# Nanobody design against the SD1-29 lectin domain

The target was the bulb-type lectin domain of the Arabidopsis thaliana G-type lectin S-receptor-like serine/threonine-protein kinase SD1-29.

Target sequence: AINTSSPLSIRQTLSSPGGFYELGFFSPNNTQNQYVGIWFKKIVPRVVVWVANRDTPVTSSAANLTISSNGSLILLDGKQDVIWSTGKAFTSNKCHAELLDTGNFVVIDDVSGNKLWQSF

Starting nanobody (numbered sequentially, like the target): QVQLQESGGGLVQPGGSLRLSCAASGFLSSFHVMYWVRQAPEKGLEWVSTIDSDGNMTYYKDSVKGRFTVSRDNAKNTLYLQMNSLKPEDAAQYYCAALRFDPRKVHQYRGQGTQVTVSS

A model of the two together, with the target as the first chain:
């Protein structure tokens, strides 16, 4: 899971519990442009089904995906500028992001269990 | 500007069939990935099926394998989902979606959905 203490870096991936889906950074067409996406873990060649920062790639190896203190999922570049954000969740509770076996990527309020945001 | 419009939903008895269509206002052949997702009222969005740019590779959620067939007709700019042997668990709002990868941008599209209802 992704949370404030456990961001996802460019070299890391997050797998769904059943091992069917994977979330991570990828670079289409052998460019230096990096995107956060969801794909099928066992399918080669890679088939991406969702992209977070579709309008704004990152080009830094120090980029990471994390949860802000107010429950927003944010993608930071190497200079800590926000490249992409869900921008919708406001809660004082701790939150985490997880990839479900449905392929959906969700932000969950840790106290209420409510889904604050979803990728699909 | 590309828009996706789903049609073909409706009410069907268990065991029945429906064919969903997704008409694109742009060039369907330019999409690298097209897929179907669905959402039932008590569930989050879940992935159903994916088809690649040339129609040679298709992928299905396990519970629909053998019953659903995804296809595309690039000349008609239309994606299809043939749904056979429908079960109450298949009732949902069905959305078609697409991705296109350019060197500096990922284009992501999703329609407004079409309702499938399976009544006993």
């Amino acid at each position: 899971a992704i949370n404030t203490s456990s961001p996802l870096s460019i070299r890391q991936t997050l797998s769904s519990p059943g091992g069917f889906y994977e979330l991570g950074f990828f670079s289409p067409n052998n460019t230096q442009n990096q995107y956060v996406g969801i794909w099928f873990k066992k399918i080669v060649p890679r088939v991406v089904v969702w992209v977070a920062n579709r309008d704004t790639p990152v080009t830094s190896s120090a980029a990471n995906l994390t949860i802000s203190s107010n429950g927003s999922l944010i993608l930071l570049d190497g200079k800590q500028d926000v490249i992409w954000s869900t921008g919708k969740a406001f809660t004082s509770n701790k939150c985490h992001a997880e990839l479900l076996d449905t392929g959906n990527f969700v932000v969950i309020d840790d106290v209420s269990g409510n889904k604050l945001w979803q990728s699909f | 500007q590309v828009q996706l419009q789903e049609s073909g939903g409706g009410l069907v008895q268990p065991g029945g069939s429906l064919r969903l269509s997704c008409a694109a206002s742009g060039f369907l052949s330019s999409f690298h990935v097209m897929y179907w997702v669905r959402q039932a009222p008590e569930k989050g969005l879940e992935w159903v099926s994916t088809i690649d740019s040339d129609g040679n590779m298709t992928y299905y959620k396990d519970s629909v394998k053998g019953r659903f067939t995804v296809s595309r007709d690039n000349a008609k700019n239309t994606l299809y989902l043939q749904m056979n042997s429908l079960k109450p668990e298949d009732a949902a709002q069905y959305y078609c979606a697409a991705l296109r990868f350019d060197p500096r941008k990922v284009h992501q599209y999703r329609g407004q959905g079409t309702q499938v209802t399976v009544s006993s």

All structures and binding outcomes here were predicted by computation, and none was measured.

1. The binder received isoleucine in place of Thr50, aspartate in place of Leu99 and histidine in place of Asp102. Leu99 had rested against target Val48 and Val49, while the other two only grazed the target. Predicted affinity decreased, and the starting design remained the parent sequence. No reliable pose emerged, though a charge beside two valines was plausibly costly.

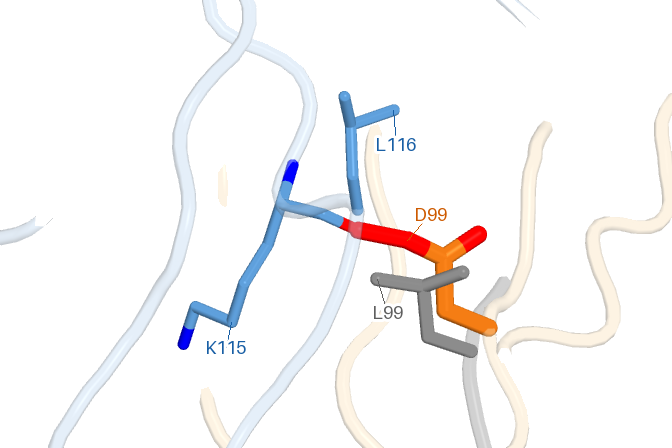
Aspartate in place of Leu99 near target Lys115 and Leu116, with the parent overlaid on the new pose (old side chain gray, new orange, target blue). In every panel, a dashed line is a polar contact in that particular model; only those that persist from model to model count as bonds in the text.

2. Threonine went in place of Leu28, which had no steady contact, and lysine in place of Arg104, which brushed target Asn33, Tyr35 and Pro57. The variant was predicted to bind worse and was dropped. Its placement was uncertain, and the old contacts did not explain the loss.

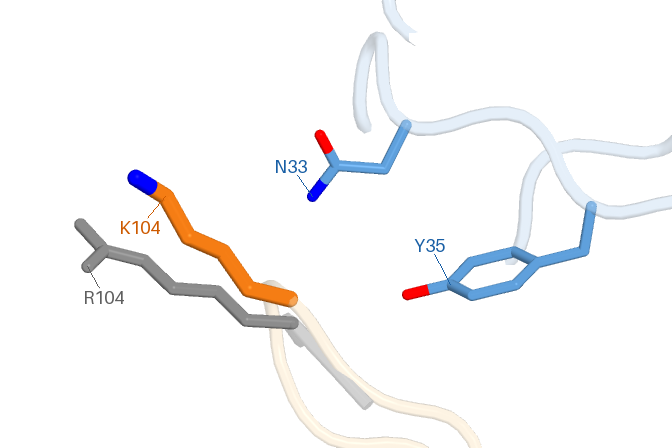
Lysine in place of Arg104, with target Asn33 and Tyr35.

3. CDR3 took histidine in place of Pro103, tyrosine in place of Arg104 and glutamine in place of Val106. The Pro103 backbone had hydrogen-bonded to target Asn33, and Val106 had nestled among target Tyr35, Val51 and Arg54. Predicted affinity decreased, so the parent stayed. The new contacts were unresolved, but polar glutamine may have suited the valine's niche poorly.

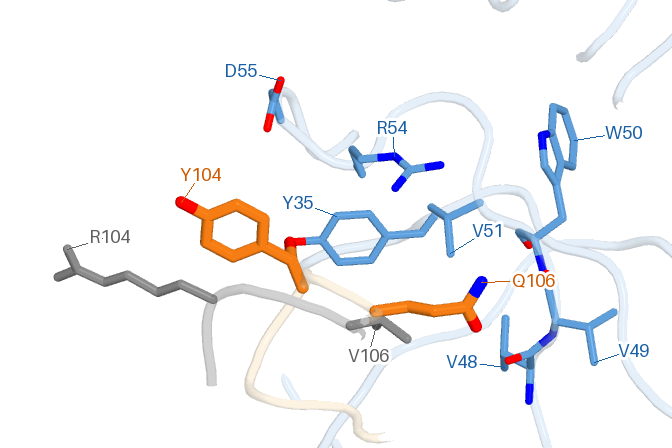
Glutamine in place of Val106 and tyrosine in place of Arg104, parent overlaid, with target Tyr35, Val51 and Arg54.

4. This step put phenylalanine in place of Ser29, asparagine in place of Leu99 and glutamate in place of Phe101. Ser29 had no regular partner, Leu99 met target Val48 and Val49, and Phe101 lay against target Phe26 and Pro28. The design was predicted to bind worse and was set aside. It had no dependable pose, so lost hydrophobic contact was only a possible cause.

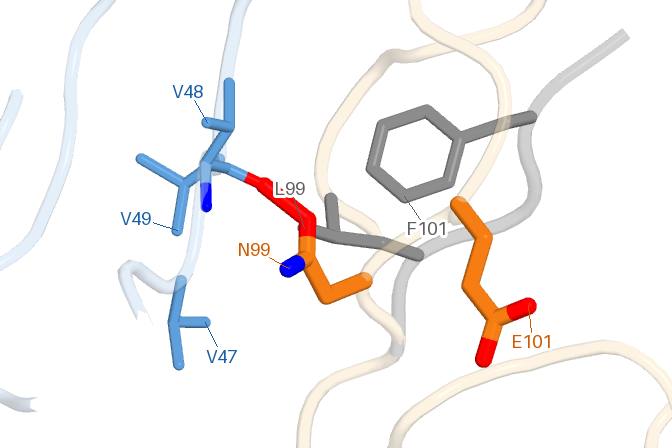
Asparagine in place of Leu99 and glutamate in place of Phe101, parent overlaid, with target Val47, Val48 and Val49.

5. The substitutions were valine in place of Tyr59, phenylalanine in place of Leu99, tryptophan in place of Arg104 and methionine in place of Gln108. Tyr59 had covered target Ile43 and Val47, and Gln108 had hydrogen-bonded to the target's Val51 backbone. Predicted affinity decreased, and none was kept. With several contacts altered and no trustworthy pose, the cause could not be isolated.

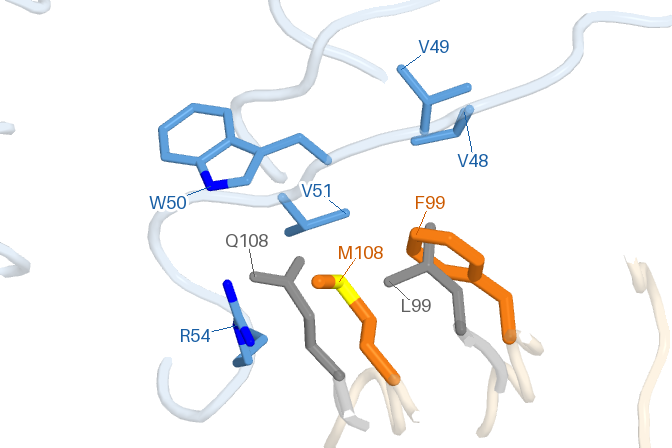
Methionine in place of Gln108 and phenylalanine in place of Leu99, with target Val48 through Val51 and Arg54.

6. Threonine was tried in place of both Leu28 and Asp102, with glycine in place of Arg104 and arginine in place of Lys105. Only Lys105 had a firm contact, a salt bridge to target Asp55. The result was predicted to bind worse and was discarded. It could not be placed with confidence; glycine may have loosened CDR3.

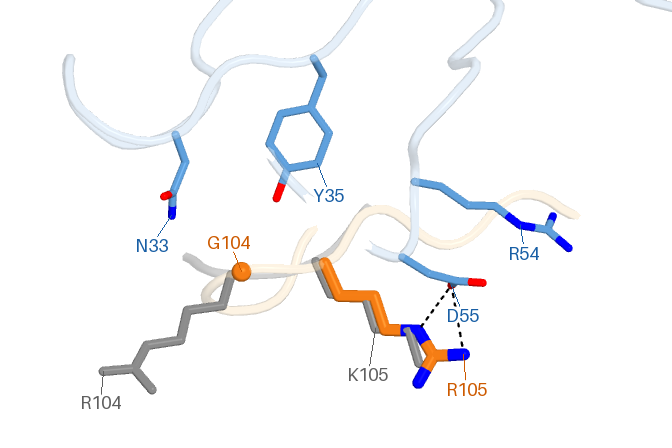
Glycine in place of Arg104 and arginine in place of Lys105, with target Asn33, Tyr35, Arg54 and Asp55.

7. Leucine went in place of Thr50, which skimmed target Phe40, Val47 and Val49, and lysine in place of Pro103, whose backbone bonded to target Asn33. Predicted affinity decreased, leaving the parent unchanged. The pose was unsettled, but crowding at binder position 50 or loss of proline's rigidity could have contributed.

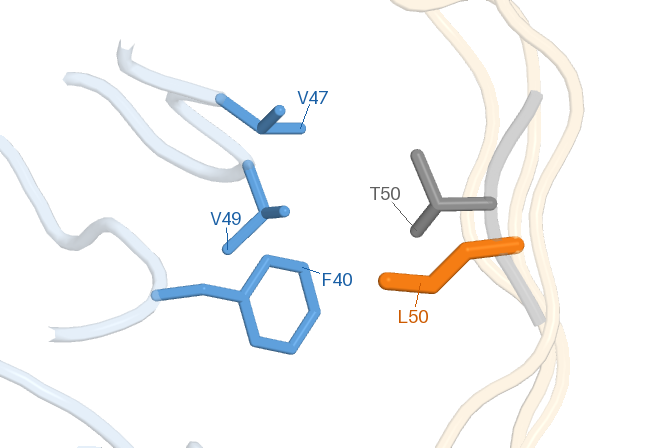
Leucine in place of Thr50, with target Phe40, Val47 and Val49.

8. The binder took asparagine in place of Leu99, glutamate in place of Phe101 and leucine in place of Gln108. On the target, these had met Val48 and Val49, Phe26 and Pro28, and Val51 and Arg54, respectively. Predicted affinity was about the same, and the parent was retained. No reliable structure showed whether gains and losses had cancelled.

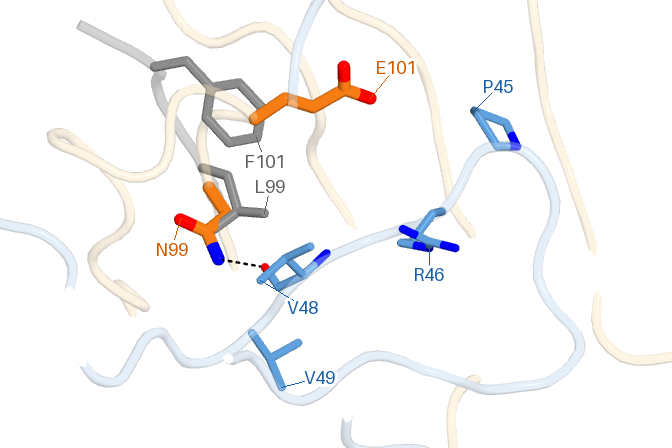
Glutamate in place of Phe101 and asparagine in place of Leu99, parent overlaid, with target Pro45, Arg46, Val48 and Val49.

9. Histidine was put in place of the binder's Tyr35 and isoleucine in place of Gln108. The old side chains had hydrogen-bonded to the target backbone at Val49 and Val51, respectively. This pair was predicted to bind worse and was dropped. Although the pose was uncertain, the shorter histidine may have failed to reach the target strand.

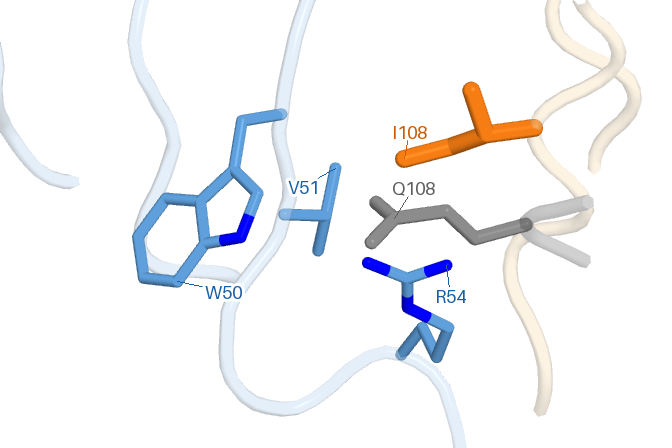
Isoleucine in place of Gln108, with target Trp50, Val51 and Arg54.

10. Glutamate went in place of Phe101, which lay on target Phe26 and Pro28, and leucine in place of Gln108, which touched target Val51 and Arg54. Predicted affinity increased greatly, and this became the parent sequence. Glu101 kept both partners, while Leu108 settled against target Val48, Val49 and Trp50, a hydrophobic stretch that probably suited it. Binder Tyr35 gained a hydrogen bond to the target's Val48 backbone, and the binder's Pro103 backbone gained one to target Tyr35. Neither substitution was tested alone. Step 8 differed only by asparagine at binder position 99, so leucine was much preferred there, despite losing its own steady contact here.

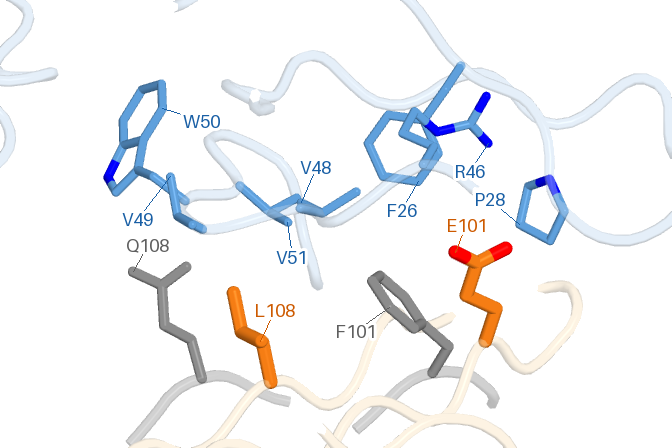
Leucine in place of Gln108 and glutamate in place of Phe101, with target Phe26, Pro28 and Val48 through Val51.

11. This step introduced phenylalanine in place of Leu99, tyrosine in place of Lys105 and serine in place of His107. Only Lys105 had steady contacts, a salt bridge to target Asp55 and a backbone hydrogen bond to target Tyr35. Predicted affinity hardly moved, and the parent stayed. Phe99 reached target Phe26 and Val48, while Tyr105 kept just the backbone bond. Added packing may have offset the lost charge pair.

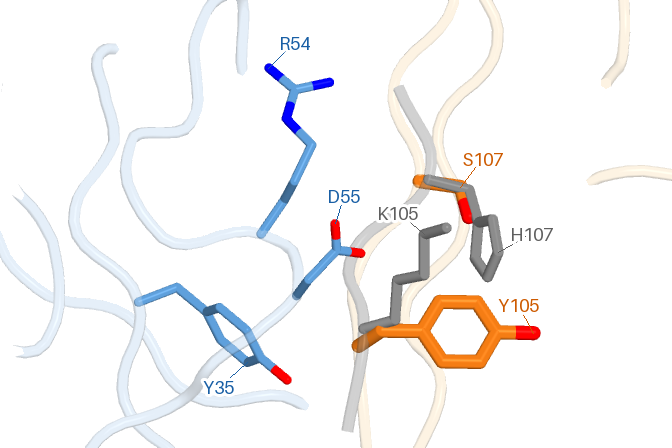
Tyrosine in place of Lys105 and serine in place of His107, with target Tyr35, Arg54 and Asp55.

12. The variant carried phenylalanine in place of Ser29, leucine in place of Glu101 and tyrosine in place of Lys105. Glu101 had touched target Phe26 and Pro28, and Lys105 had paired with target Asp55. It was predicted to bind worse and was not kept. The binder adopted a different pose, with Leu101 disengaged and Tyr105 against target Val49, Trp50 and Phe120. That rearrangement obscured the effect of each substitution.

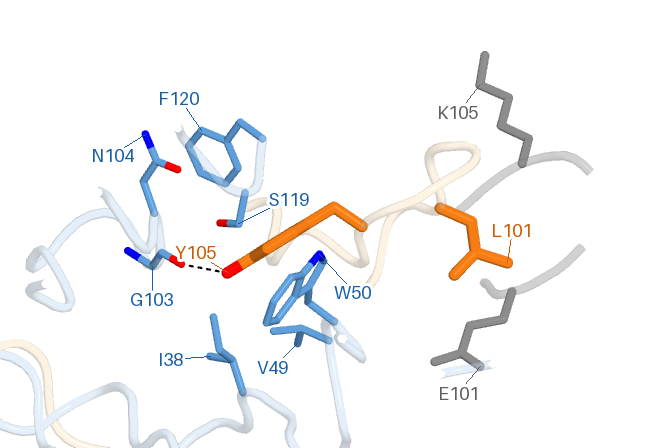
Tyrosine in place of Lys105 and leucine in place of Glu101, parent overlaid, with target Val49, Trp50, Gly103 and Phe120.

13. Threonine went in place of Leu28, glycine in place of Asn56, isoleucine in place of Met57 and arginine in place of Lys105. Only Lys105 had engaged the target, at Tyr35 and Asp55. The design was predicted to bind about equally well, so the parent remained. Arg105 preserved the salt bridge. New hydrogen bonds from binder Glu101 to target Asn29 perhaps balanced the contacts that binder Val106 lost with target Phe26 and Val51.

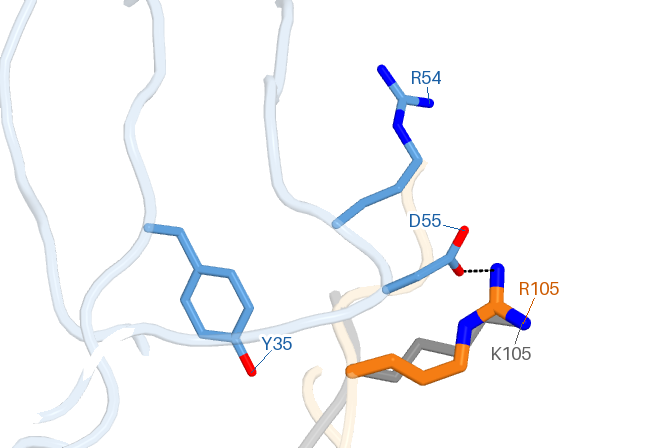
Arginine in place of Lys105, with target Tyr35, Arg54 and Asp55.

14. The binder received serine in place of Asp52, leucine in place of Glu101 and lysine in place of Arg104. Asp52 had no steady partner, Glu101 met target Phe26 and Pro28, and Arg104 made only glancing contacts. Predicted affinity was essentially unchanged, and nothing was carried forward. Leu101 kept target Pro28 but lost Phe26, while Lys104 touched target Pro57 and bonded through its backbone to target Tyr35, apparently an even trade.

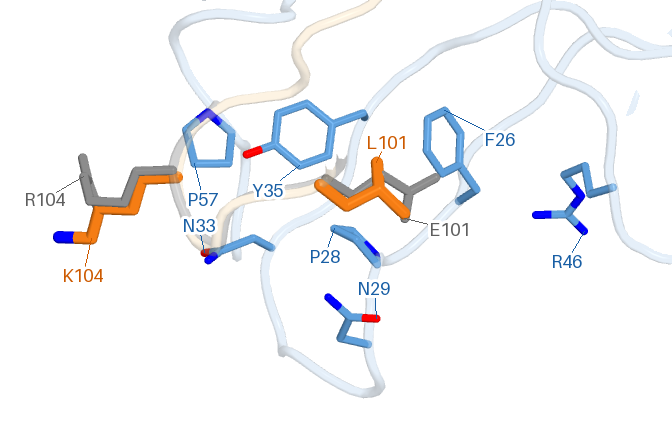
Lysine in place of Arg104 and leucine in place of Glu101, with target Phe26, Pro28, Tyr35 and Pro57.

15. This step combined threonine in place of Leu28, lysine in place of Arg104 and arginine in place of Lys105. Leu28 had no lasting contact, Arg104 grazed the target, and Lys105 held target Tyr35 and Asp55. Predicted affinity increased, giving a new parent sequence. Lys104 and Arg105 both made backbone hydrogen bonds to target Tyr35, and Arg105 pressed against target Asp55 while keeping the salt bridge. Binder Leu45 and Leu99 regained target Phe120 and Val48, respectively. CDR3 may have been better seated, but each substitution had appeared earlier without a gain, suggesting that the combination mattered.

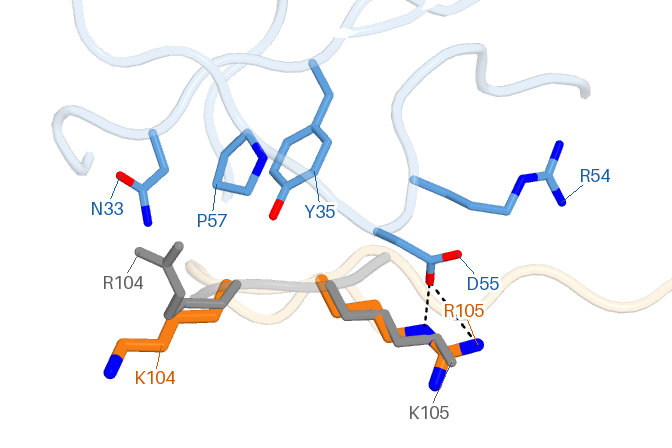
Lysine in place of Arg104 and arginine in place of Lys105, with target Tyr35, Asp55 and Pro57.

16. The binder took isoleucine in place of Tyr35, glutamate in place of Arg105, arginine in place of Val106 and methionine in place of Leu108. Binder Tyr35 and Leu108 had spanned target Val47 through Trp50, Arg105 had paired with target Asp55, and Val106 had sat among target Phe26, Tyr35 and Val51. Predicted affinity decreased sharply, and the variant was discarded. No credible pose remained. Glutamate may have repelled target Asp55, and arginine was probably too large and polar for the valine's site.

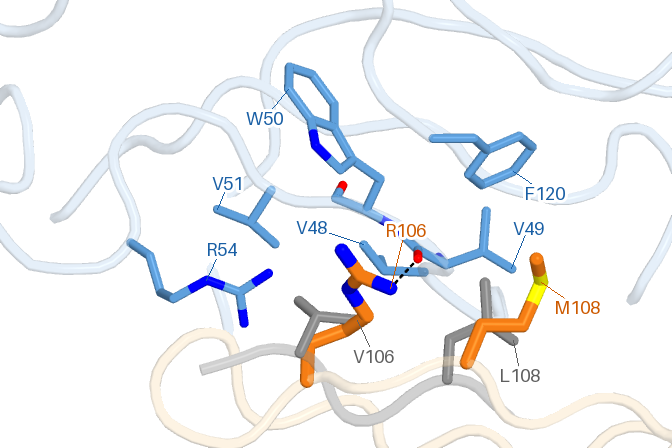
Arginine in place of Val106 and methionine in place of Leu108, parent overlaid, with target Val48 through Val51, Arg54 and Phe120.

17. Phenylalanine went in place of His32, glycine in place of Asn56, threonine in place of Asp102 and arginine in place of Lys104. Their only firm contact had been the Lys104 backbone bond to target Tyr35. Predicted affinity held about level, and the parent was kept. Arg104 made the same bond and the others stayed peripheral, which probably explained the tolerance.

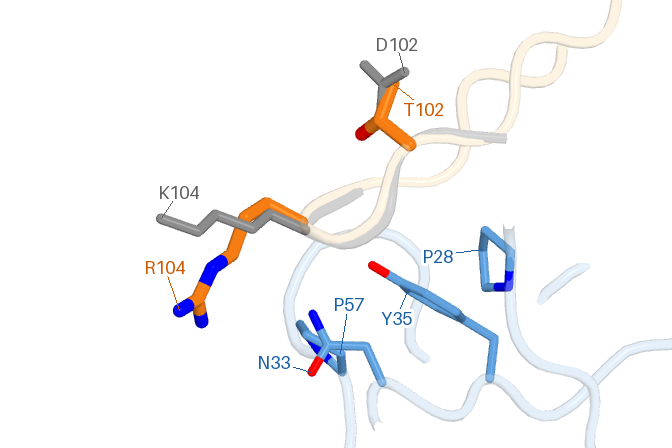
Arginine in place of Lys104 and threonine in place of Asp102, with target Pro28, Asn33, Tyr35 and Pro57.

18. The substitutions were phenylalanine in place of His32, which lacked a steady contact, and tyrosine in place of Arg105, the partner of target Asp55. The variant was predicted to bind about as well and was not adopted. Tyr105 kept the backbone bond to target Tyr35 and lay against target Arg54 and Asp55, possibly compensating for the missing salt bridge.

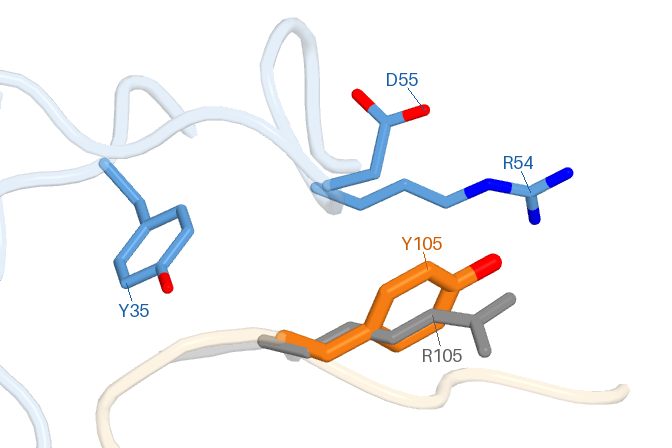
Tyrosine in place of Arg105, with target Tyr35, Arg54 and Asp55.

19. Serine was put in place of Asp52, asparagine in place of Asp54, phenylalanine in place of Leu99 and leucine in place of Glu101. Neither aspartate had a steady contact, Leu99 touched target Val48, and Glu101 lay on target Phe26 and Pro28 with a salt bridge to target Arg46. The design was predicted to bind better and was carried forward. Phe99 stayed on target Val48, Leu101 met target Phe26, Pro28 and Tyr35, and binder Val106 regained packing against target Arg54. Fuller hydrophobic contact may have outweighed the lost salt bridge, though no single substitution could be credited.

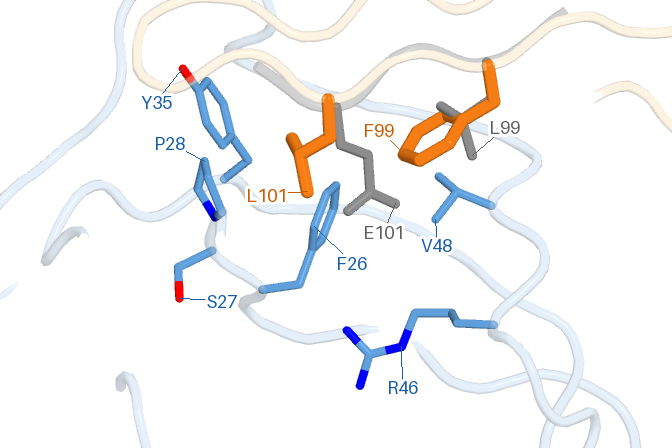
Leucine in place of Glu101 and phenylalanine in place of Leu99, with target Phe26, Pro28, Tyr35, Arg46 and Val48.

The best design came from step 19 and built on steps 10 and 15. It was predicted to bind far better than the start, with moderate confidence in the modelled interface.

Final sequence: QVQLQESGGGLVQPGGSLRLSCAASGFTSSFHVMYWVRQAPEKGLEWVSTISSNGNMTYYKDSVKGRFTVSRDNAKNTLYLQMNSLKPEDAAQYYCAAFRLDPKRVHLYRGQGTQVTVSS

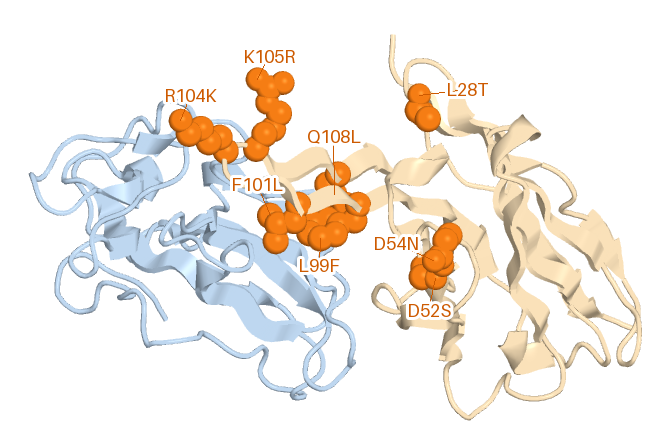
The final complex, with the target pale blue, the binder pale orange and side chains that differ from the start as orange spheres.

The predictions favored a CDR3 that laid hydrophobic side chains on the target's exposed nonpolar surface. Binder Leu108 covered target Val48 through Trp50, compact Val106 fitted among target Phe26, Tyr35 and Val51, and leucine or phenylalanine at position 99 met target Val48. Binder position 101 accepted glutamate or leucine against target Phe26 and Pro28, depending on the accompanying substitutions.

Binder residues 103 to 106 supplied backbone hydrogen bonds to target Asn33, Tyr35 and Arg54. The favored loop kept Pro103, followed by lysine and an arginine facing target Asp55, although tyrosine could be tolerated at 105. Outside CDR3, binder Tyr35 bonded to the target backbone, while binder Val37, Leu45 and Trp47 gathered around target Phe40.

The predictions disfavored asparagine at binder position 99. On weaker evidence, since these changes came in groups, they also argued against aspartate at 99, long polar residues at 106, an acid at 105, larger side chains at 50, and replacing the binder's Tyr35 or Pro103.